Q: The target is a lipocalin-like domain-containing protein from Niabella.

Target sequence: MKTISRLFFAAAIVASIGFASCQRTKDALGLDTMYNSLSTGRWVAWTTTTSPGATMDNLPAGGYVSFNKNGTAWAYDGSGQQIGVQHNYSIIDTKTMVFDNVTYKIQENFAGSFKTLTLVNASAGVTTTQAFSR

Starting minibinder: QSPAEQFLQADRAMQNLHRSLLEEMAANAGAPEEKRRRLRERLEKSMRDYKEWKRKAMAELAAQ

A model of the two together, with the target as the first chain:
């Protein structure tokens, strides 16, 4: 009875979580790991490519981006001076990020950490790519 | 000129301004603090304007 009740109780909890809370909890745990990966260390390259068009390097020499776990990010110059403006990001799911109020598809398959982060938005024959690396 | 071409032209102009400001900051790394502060303020304004423009412009392009 105890063992059957624990298995039934565990299955009921998983089912309840699975329909609303479990799926959100699983996504949140996976997304928490993605937030943790982004917020670890400094991202030493950040470019924006518009196709058809050109690529812009958004960082000065020695500059970097730091992502914060709270969904903010900043760029810094080579002396560690904060530059530009606050950027905002939100990880919607493992393949979707909103960055500065634009929705992008994440090109990497997350496997515990990111070494590159490539964000692509394609609309009306124009492709915008945000590319970060460390 | 199509909406996509207008978008790309404006995007390039704003990217060029931003790059120019970054280059000016690098060239003035040894300048007095007041000049460096003014350059950081110009970069801040440039990035703020670019973010706002790009958000609106990309939304409008997607509605085409």
């Amino acid at each position: 009875m105890k063992t059957i009740s624990r298995l039934f109780f565990a299955a009921a909890i998983v089912a309840s979580i699975g329909f609303a809370s479990c799926q959100r909890t699983k996504d949140a745990l996976g997304l928490d790991t993605m937030y943790n990966s982004l917020s670890t260390g400094r991202w030493v390259a950040w470019t924006t490519t518009t196709s058809p068009g050109a690529t812009m390097d958004n960082l000065p020499a020695g500059g970097y981006v730091s992502f914060n776990k709270n969904g903010t990010a900043w760029a810094y110059d080579g002396s560690g001076q904060q530059i530009g403006v606050q950027h905002n990001y939100s990880i919607i799911d493992t393949k979707t990020m909103v960055f500065d109020n634009v929705t992008y598809k994440i090109q990497e398959n997350f496997a515990g950490s990111f070494k590159t982060l490539t964000l692509v938005n394609a609309s009306a024959g124009v492709t915008t790519t945000q590319a970060f690396s460390r | 000129q199509s909406p996509a071409e207008q978008f790309l032209q404006a995007d390039r102009a704003m990217q060029n301004l931003h790059r120019s400001l970054l280059e000016e900051m690098a060239a003035n790394a040894g300048a007095p603090e007041e000049k460096r502060r003014r350059l950081r303020e110009r970069l801040e304004k440039s990035m703020r304007d670019y973010k706002e423009w790009k958000r609106k412009a990309m939304a409008e392009l997607a509605a085409q």

A: All structures and binding effects discussed here are computed, and none comes from an experiment.

Q: What does the first step, R55Q, do?

A: It is predicted to impair binding severely. Arg55, in the binder's second helix, has no steady contact with the target, and with the shorter, uncharged glutamine the complex cannot be modelled with confidence. No specific lost interaction explains this. The starting design remains the reference, the best design so far, on which each new mutation is made.

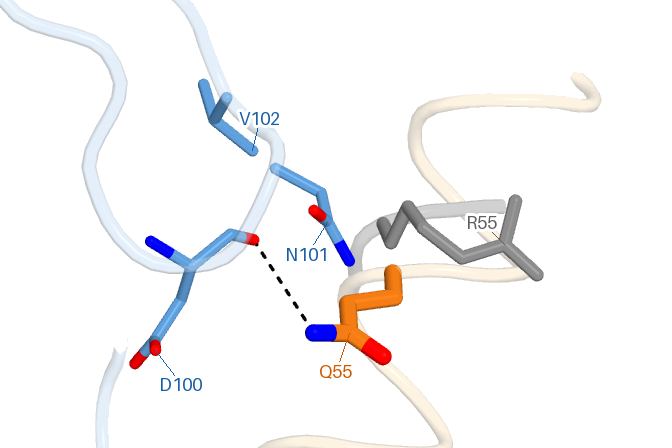
R55Q near target Asp100, Asn101 and Val102, with the old side chain in gray, the new one in orange and target residues in blue. In every panel, a dashed line is a polar contact in that particular model; the discussion ignores those that don't recur across predictions.

Q: What about Q6S, in the binder's first helix?

A: Predicted affinity decreases sharply. Gln6 does not consistently touch the target, and the variant has no reliable placement. Serine favors helices less than glutamine does, which may contribute.

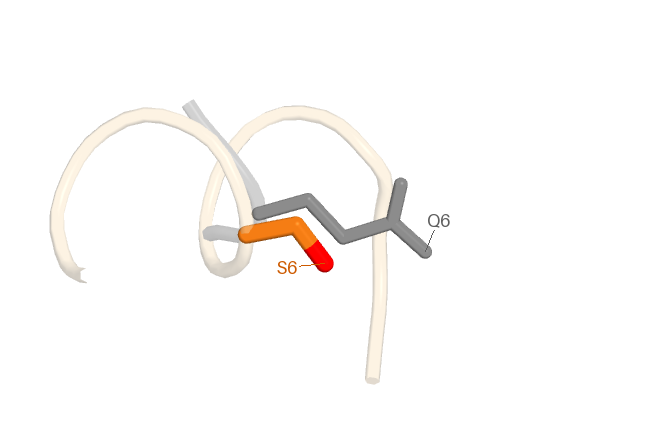
Q6S laid onto the reference pose, with no target residue close enough to draw.

Q: How does M47H fare?

A: It is predicted to be strongly deleterious. A flexible, nonpolar side chain in the second helix gives way to a polar ring, and the binding mode is uncertain. Met47 has no settled target contact at this stage, so the contacts offer no explanation.

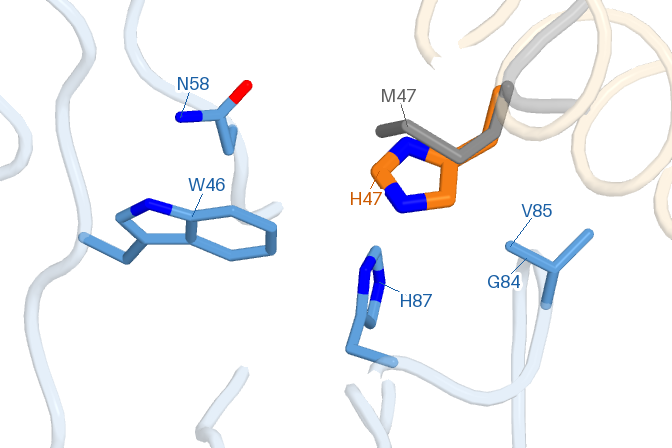
M47H laid onto the reference pose, near target Trp46, Asn58, Gly84, Val85 and His87.

Q: R12E reverses a charge on the first helix. What follows?

A: A large decrease in predicted affinity. Arg12 has no regular partner on the target, and the glutamate variant cannot be placed reliably. The charge reversal may matter, but there is no broken salt bridge with the target to point to.

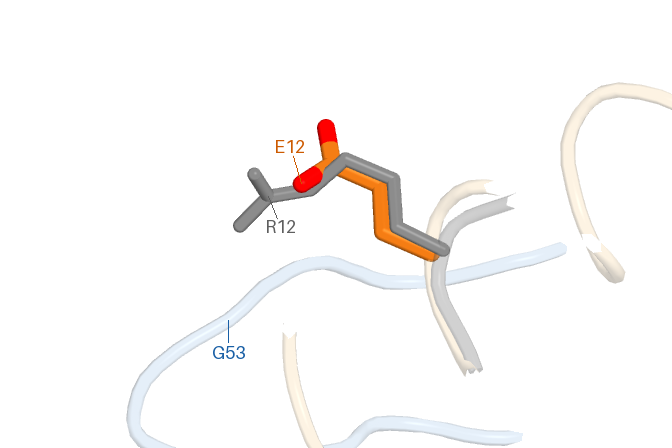
R12E laid onto the reference pose, near target Gly53.

Q: And L61D, toward the end of the second helix?

A: This is predicted to impair binding, though less drastically than the preceding mutations. Leu61 makes no lasting target contact here, and the variant's pose is doubtful. Aspartate is a poor helix former and costly to bury, either of which could count against it.

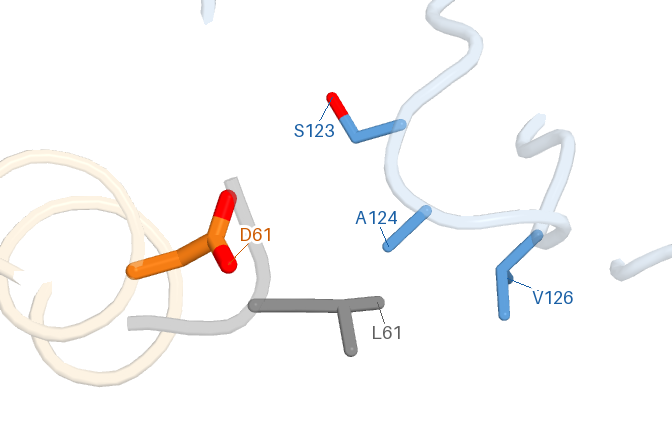
L61D laid onto the reference pose, near target Ser123, Ala124 and Val126.

Q: What happens with R19H?

A: Predicted affinity falls steeply. Arg19, in the first helix, has no stable hold on the target, and the histidine variant finds no convincing pose. Histidine has less reach and is mostly uncharged, but the contacts do not show whether that is the cause.

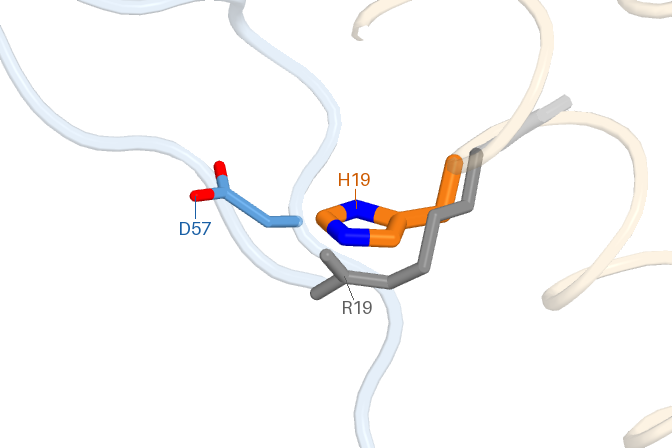
R19H near target Asp57.

Q: What is the effect of Q15Y?

A: The mutation is predicted to be highly deleterious. Gln15, also in the first helix, lacks a consistent target contact, and the complex is uncertain with tyrosine. The bulky ring may be hard to accommodate.

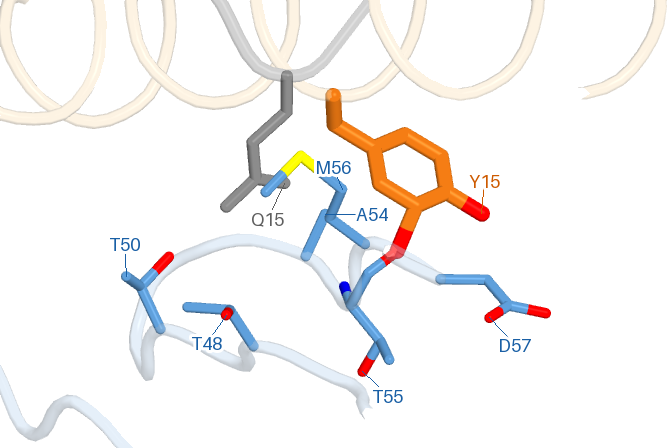
Q15Y near target Thr48, Thr50 and Ala54 through Asp57.

Q: How about K54I, in the second helix?

A: It is predicted to weaken binding greatly. Lys54 does not steadily engage the target, and a branched, hydrophobic isoleucine yields no dependable pose. The contacts leave the reason open.

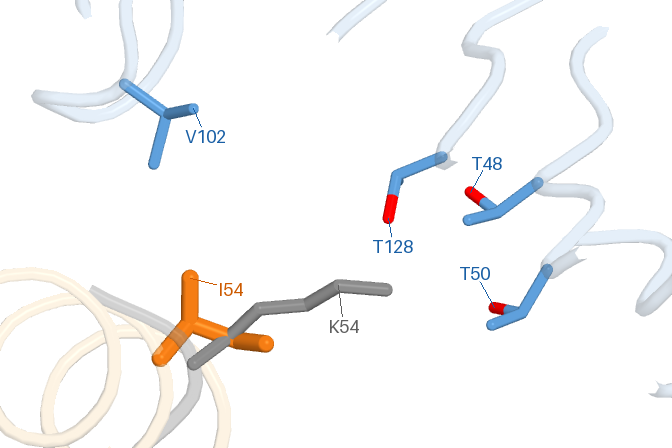
K54I laid onto the reference pose, near target Thr48, Thr50, Val102 and Thr128.

Q: What does K51G do?

A: Predicted affinity drops by a wide margin. Lys51 has no persistent target partner, and the glycine variant cannot be positioned with confidence. Glycine offers no side chain for packing and may loosen the second helix.

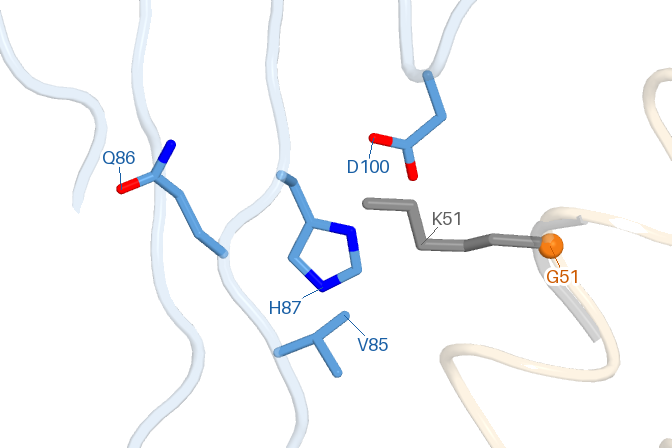
K51G laid onto the reference pose, near target Val85, Gln86, His87 and Asp100.

Q: And A4I, near the binder's N-terminus?

A: It is predicted to be very deleterious. Ala4 forms no steady contact, and the variant's placement is unreliable. Isoleucine is bulkier and somewhat less suited to a helix, though neither is shown to be responsible.

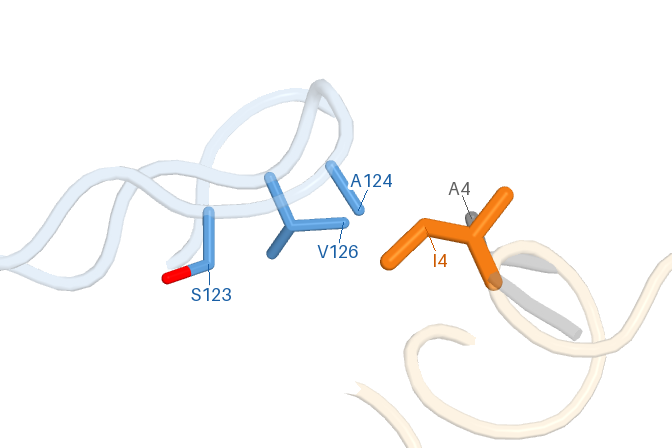
A4I laid onto the reference pose, near target Ser123, Ala124 and Val126.

Q: What comes of R40E?

A: Binding is predicted to suffer badly. Arg40, in the second helix, has no fixed target contact, and the variant gives no trustworthy complex. A negative charge might be unwelcome near the target's Asp77, but that is only an inference. The reference is still the starting design.

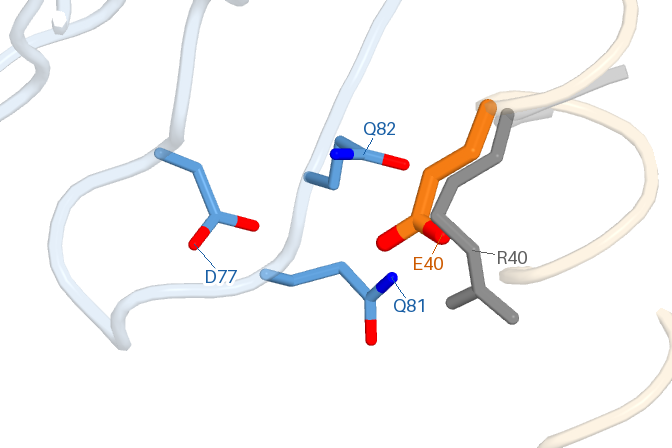
R40E laid onto the reference pose, near target Asp77, Gln81 and Gln82.

Q: What happens with K51L?

A: Predicted affinity increases. Where Lys51 had no steady contact, Leu51 rests against Asp100 in a target loop. Elsewhere, binder Leu8 now meets target Val126, and binder Tyr50 meets target Met56, so both helices gain contacts. Leucine favors a helix and supplies a compact nonpolar surface, which may help seat the binder in a way that neither the long, charged lysine nor glycine does. K51L is carried forward as the new reference.

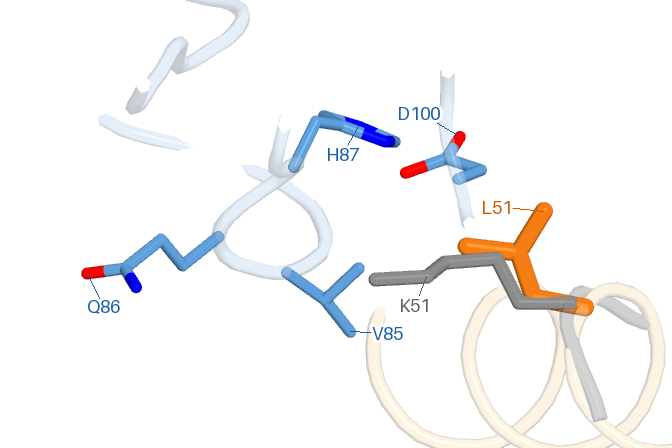
K51L near target Val85, Gln86, His87 and Asp100.

Q: How does M58R do on that background?

A: It is predicted to impair binding heavily. In the reference, Met58 of the second helix lies against Val102 and Asn121 on the target's strands. With arginine, there is no longer a credible pose. This patch probably suits a pliable, nonpolar side chain and tolerates a partly buried charge poorly. Met58 stays.

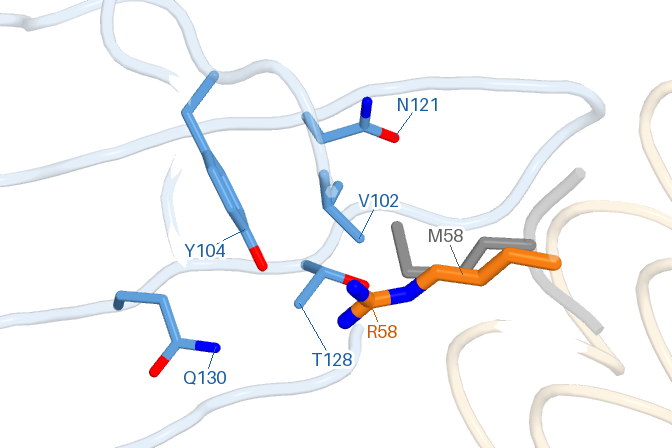
M58R laid onto the reference pose, near target Val102, Tyr104, Asn121, Thr128 and Gln130.

Q: What about Q15M?

A: The mutation is predicted to be deleterious. Gln15 now packs against target Met56. Met15 keeps that contact and adds target Thr55, while binder Tyr50 loses its contact with Met56. An extra contact is therefore no guarantee of improvement. Since tyrosine also fared poorly here, albeit in the starting design, glutamine's slim shape and polar tip may suit this site best. Gln15 is retained.

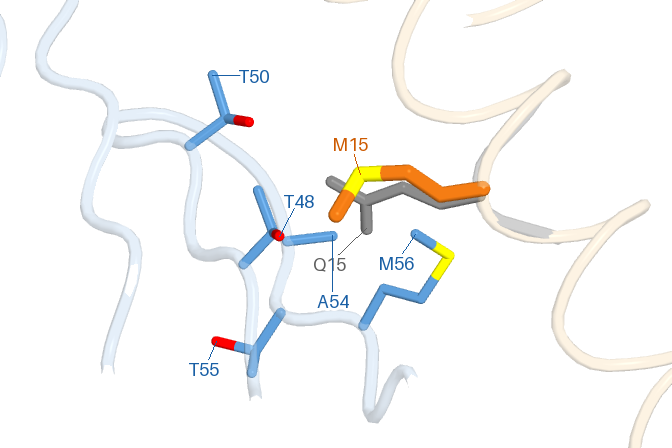
Q15M near target Thr48, Thr50, Ala54, Thr55 and Met56.

Q: What does S46F do, in the second helix?

A: It is predicted to be strongly beneficial. Neither Ser46 nor Phe46 steadily touches the target, so the effect appears indirect. Binder His18 gains a contact with target Asn58, and binder Leu43 with target Gly84, both in target loops. Meanwhile, binder Leu22, Met47 and Tyr50 lose their contacts with target Pro60, His87 and Met56, respectively.

Phenylalanine may pack within the binder and adjust how its helices meet the target, though the contacts alone do not explain the size of the gain. The reference becomes S46F+K51L.

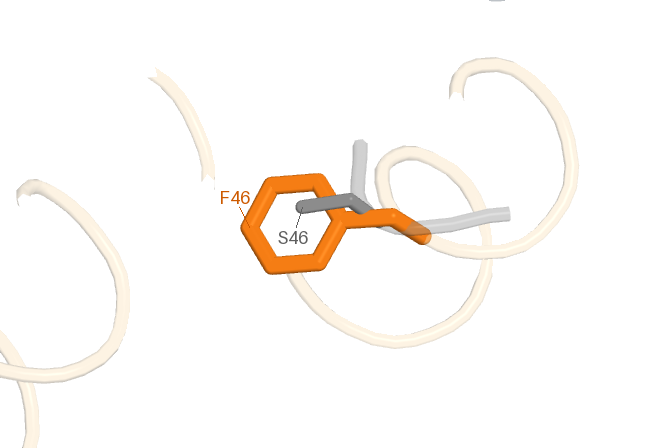
S46F, with no target residue close enough to draw.

Q: And L21M, in the first helix?

A: Predicted affinity decreases substantially. Neither Leu21 nor Met21 makes a steady target contact, and binder Met25 even gains one with target Ile83. The contacts do not account for the decline, although the more flexible methionine might disturb the binder's own packing. Leu21 is kept.

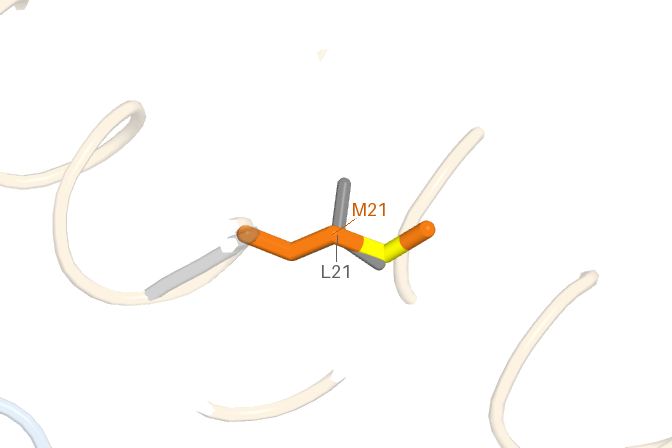
L21M, with the reference binder laid onto the variant's pose and no target residue close enough to draw.

Q: Which design is best overall?

A: S46F+K51L, which is predicted to bind far better than the starting design and has a confidently modelled interface.

Final sequence: QSPAEQFLQADRAMQNLHRSLLEEMAANAGAPEEKRRRLRERLEKFMRDYLEWKRKAMAELAAQ

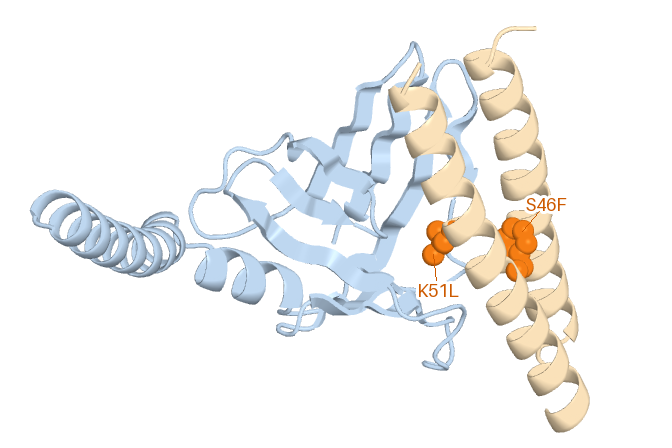
The whole final complex, with the target in pale blue, the binder in pale orange and the side chains changed by S46F+K51L as orange spheres.

Q: What does this target want from a binder?

A: The predictions favor two helices that present nonpolar side chains alongside a few well-placed polar ones. On the first helix, binder Phe7 and Leu8 cover target Val126, with Leu8 also reaching Thr50 and Pro52. Binder Asp11 hydrogen-bonds to target Thr50. Binder Gln15 and His18 lie against target Met56, and His18 also meets Asn58. The long side chain of binder Arg19 hydrogen-bonds to the backbone of target Asp57 and Leu59.

On the second helix, binder Leu43 packs against target Ile83 and Gly84, Met47 against Val85, and Leu51 against Asp100. Binder Met58 covers target Val102, Asn121 and Thr128, while Leu61 covers Ala124 and Val126. These positions appear to suit leucine or methionine. Binder Arg40 and Arg55 rest against the polar target loop residues Gln81 and Asn101, respectively. Away from the interface, the predictions favor phenylalanine at binder position 46 and leucine at 21.

They disfavor arginine at binder position 58, aspartate at 61, histidine at 47, glycine at 51, tyrosine or methionine at 15, and the replacements tried for Arg19, Arg40 and Arg55. Most of these were tried only in the starting design, where the residues had no steady contacts, so they are weaker guides to the final interface. Positions 7, 8, 11, 18 and 43 were never varied, and their preferences rest on the modelled contacts alone.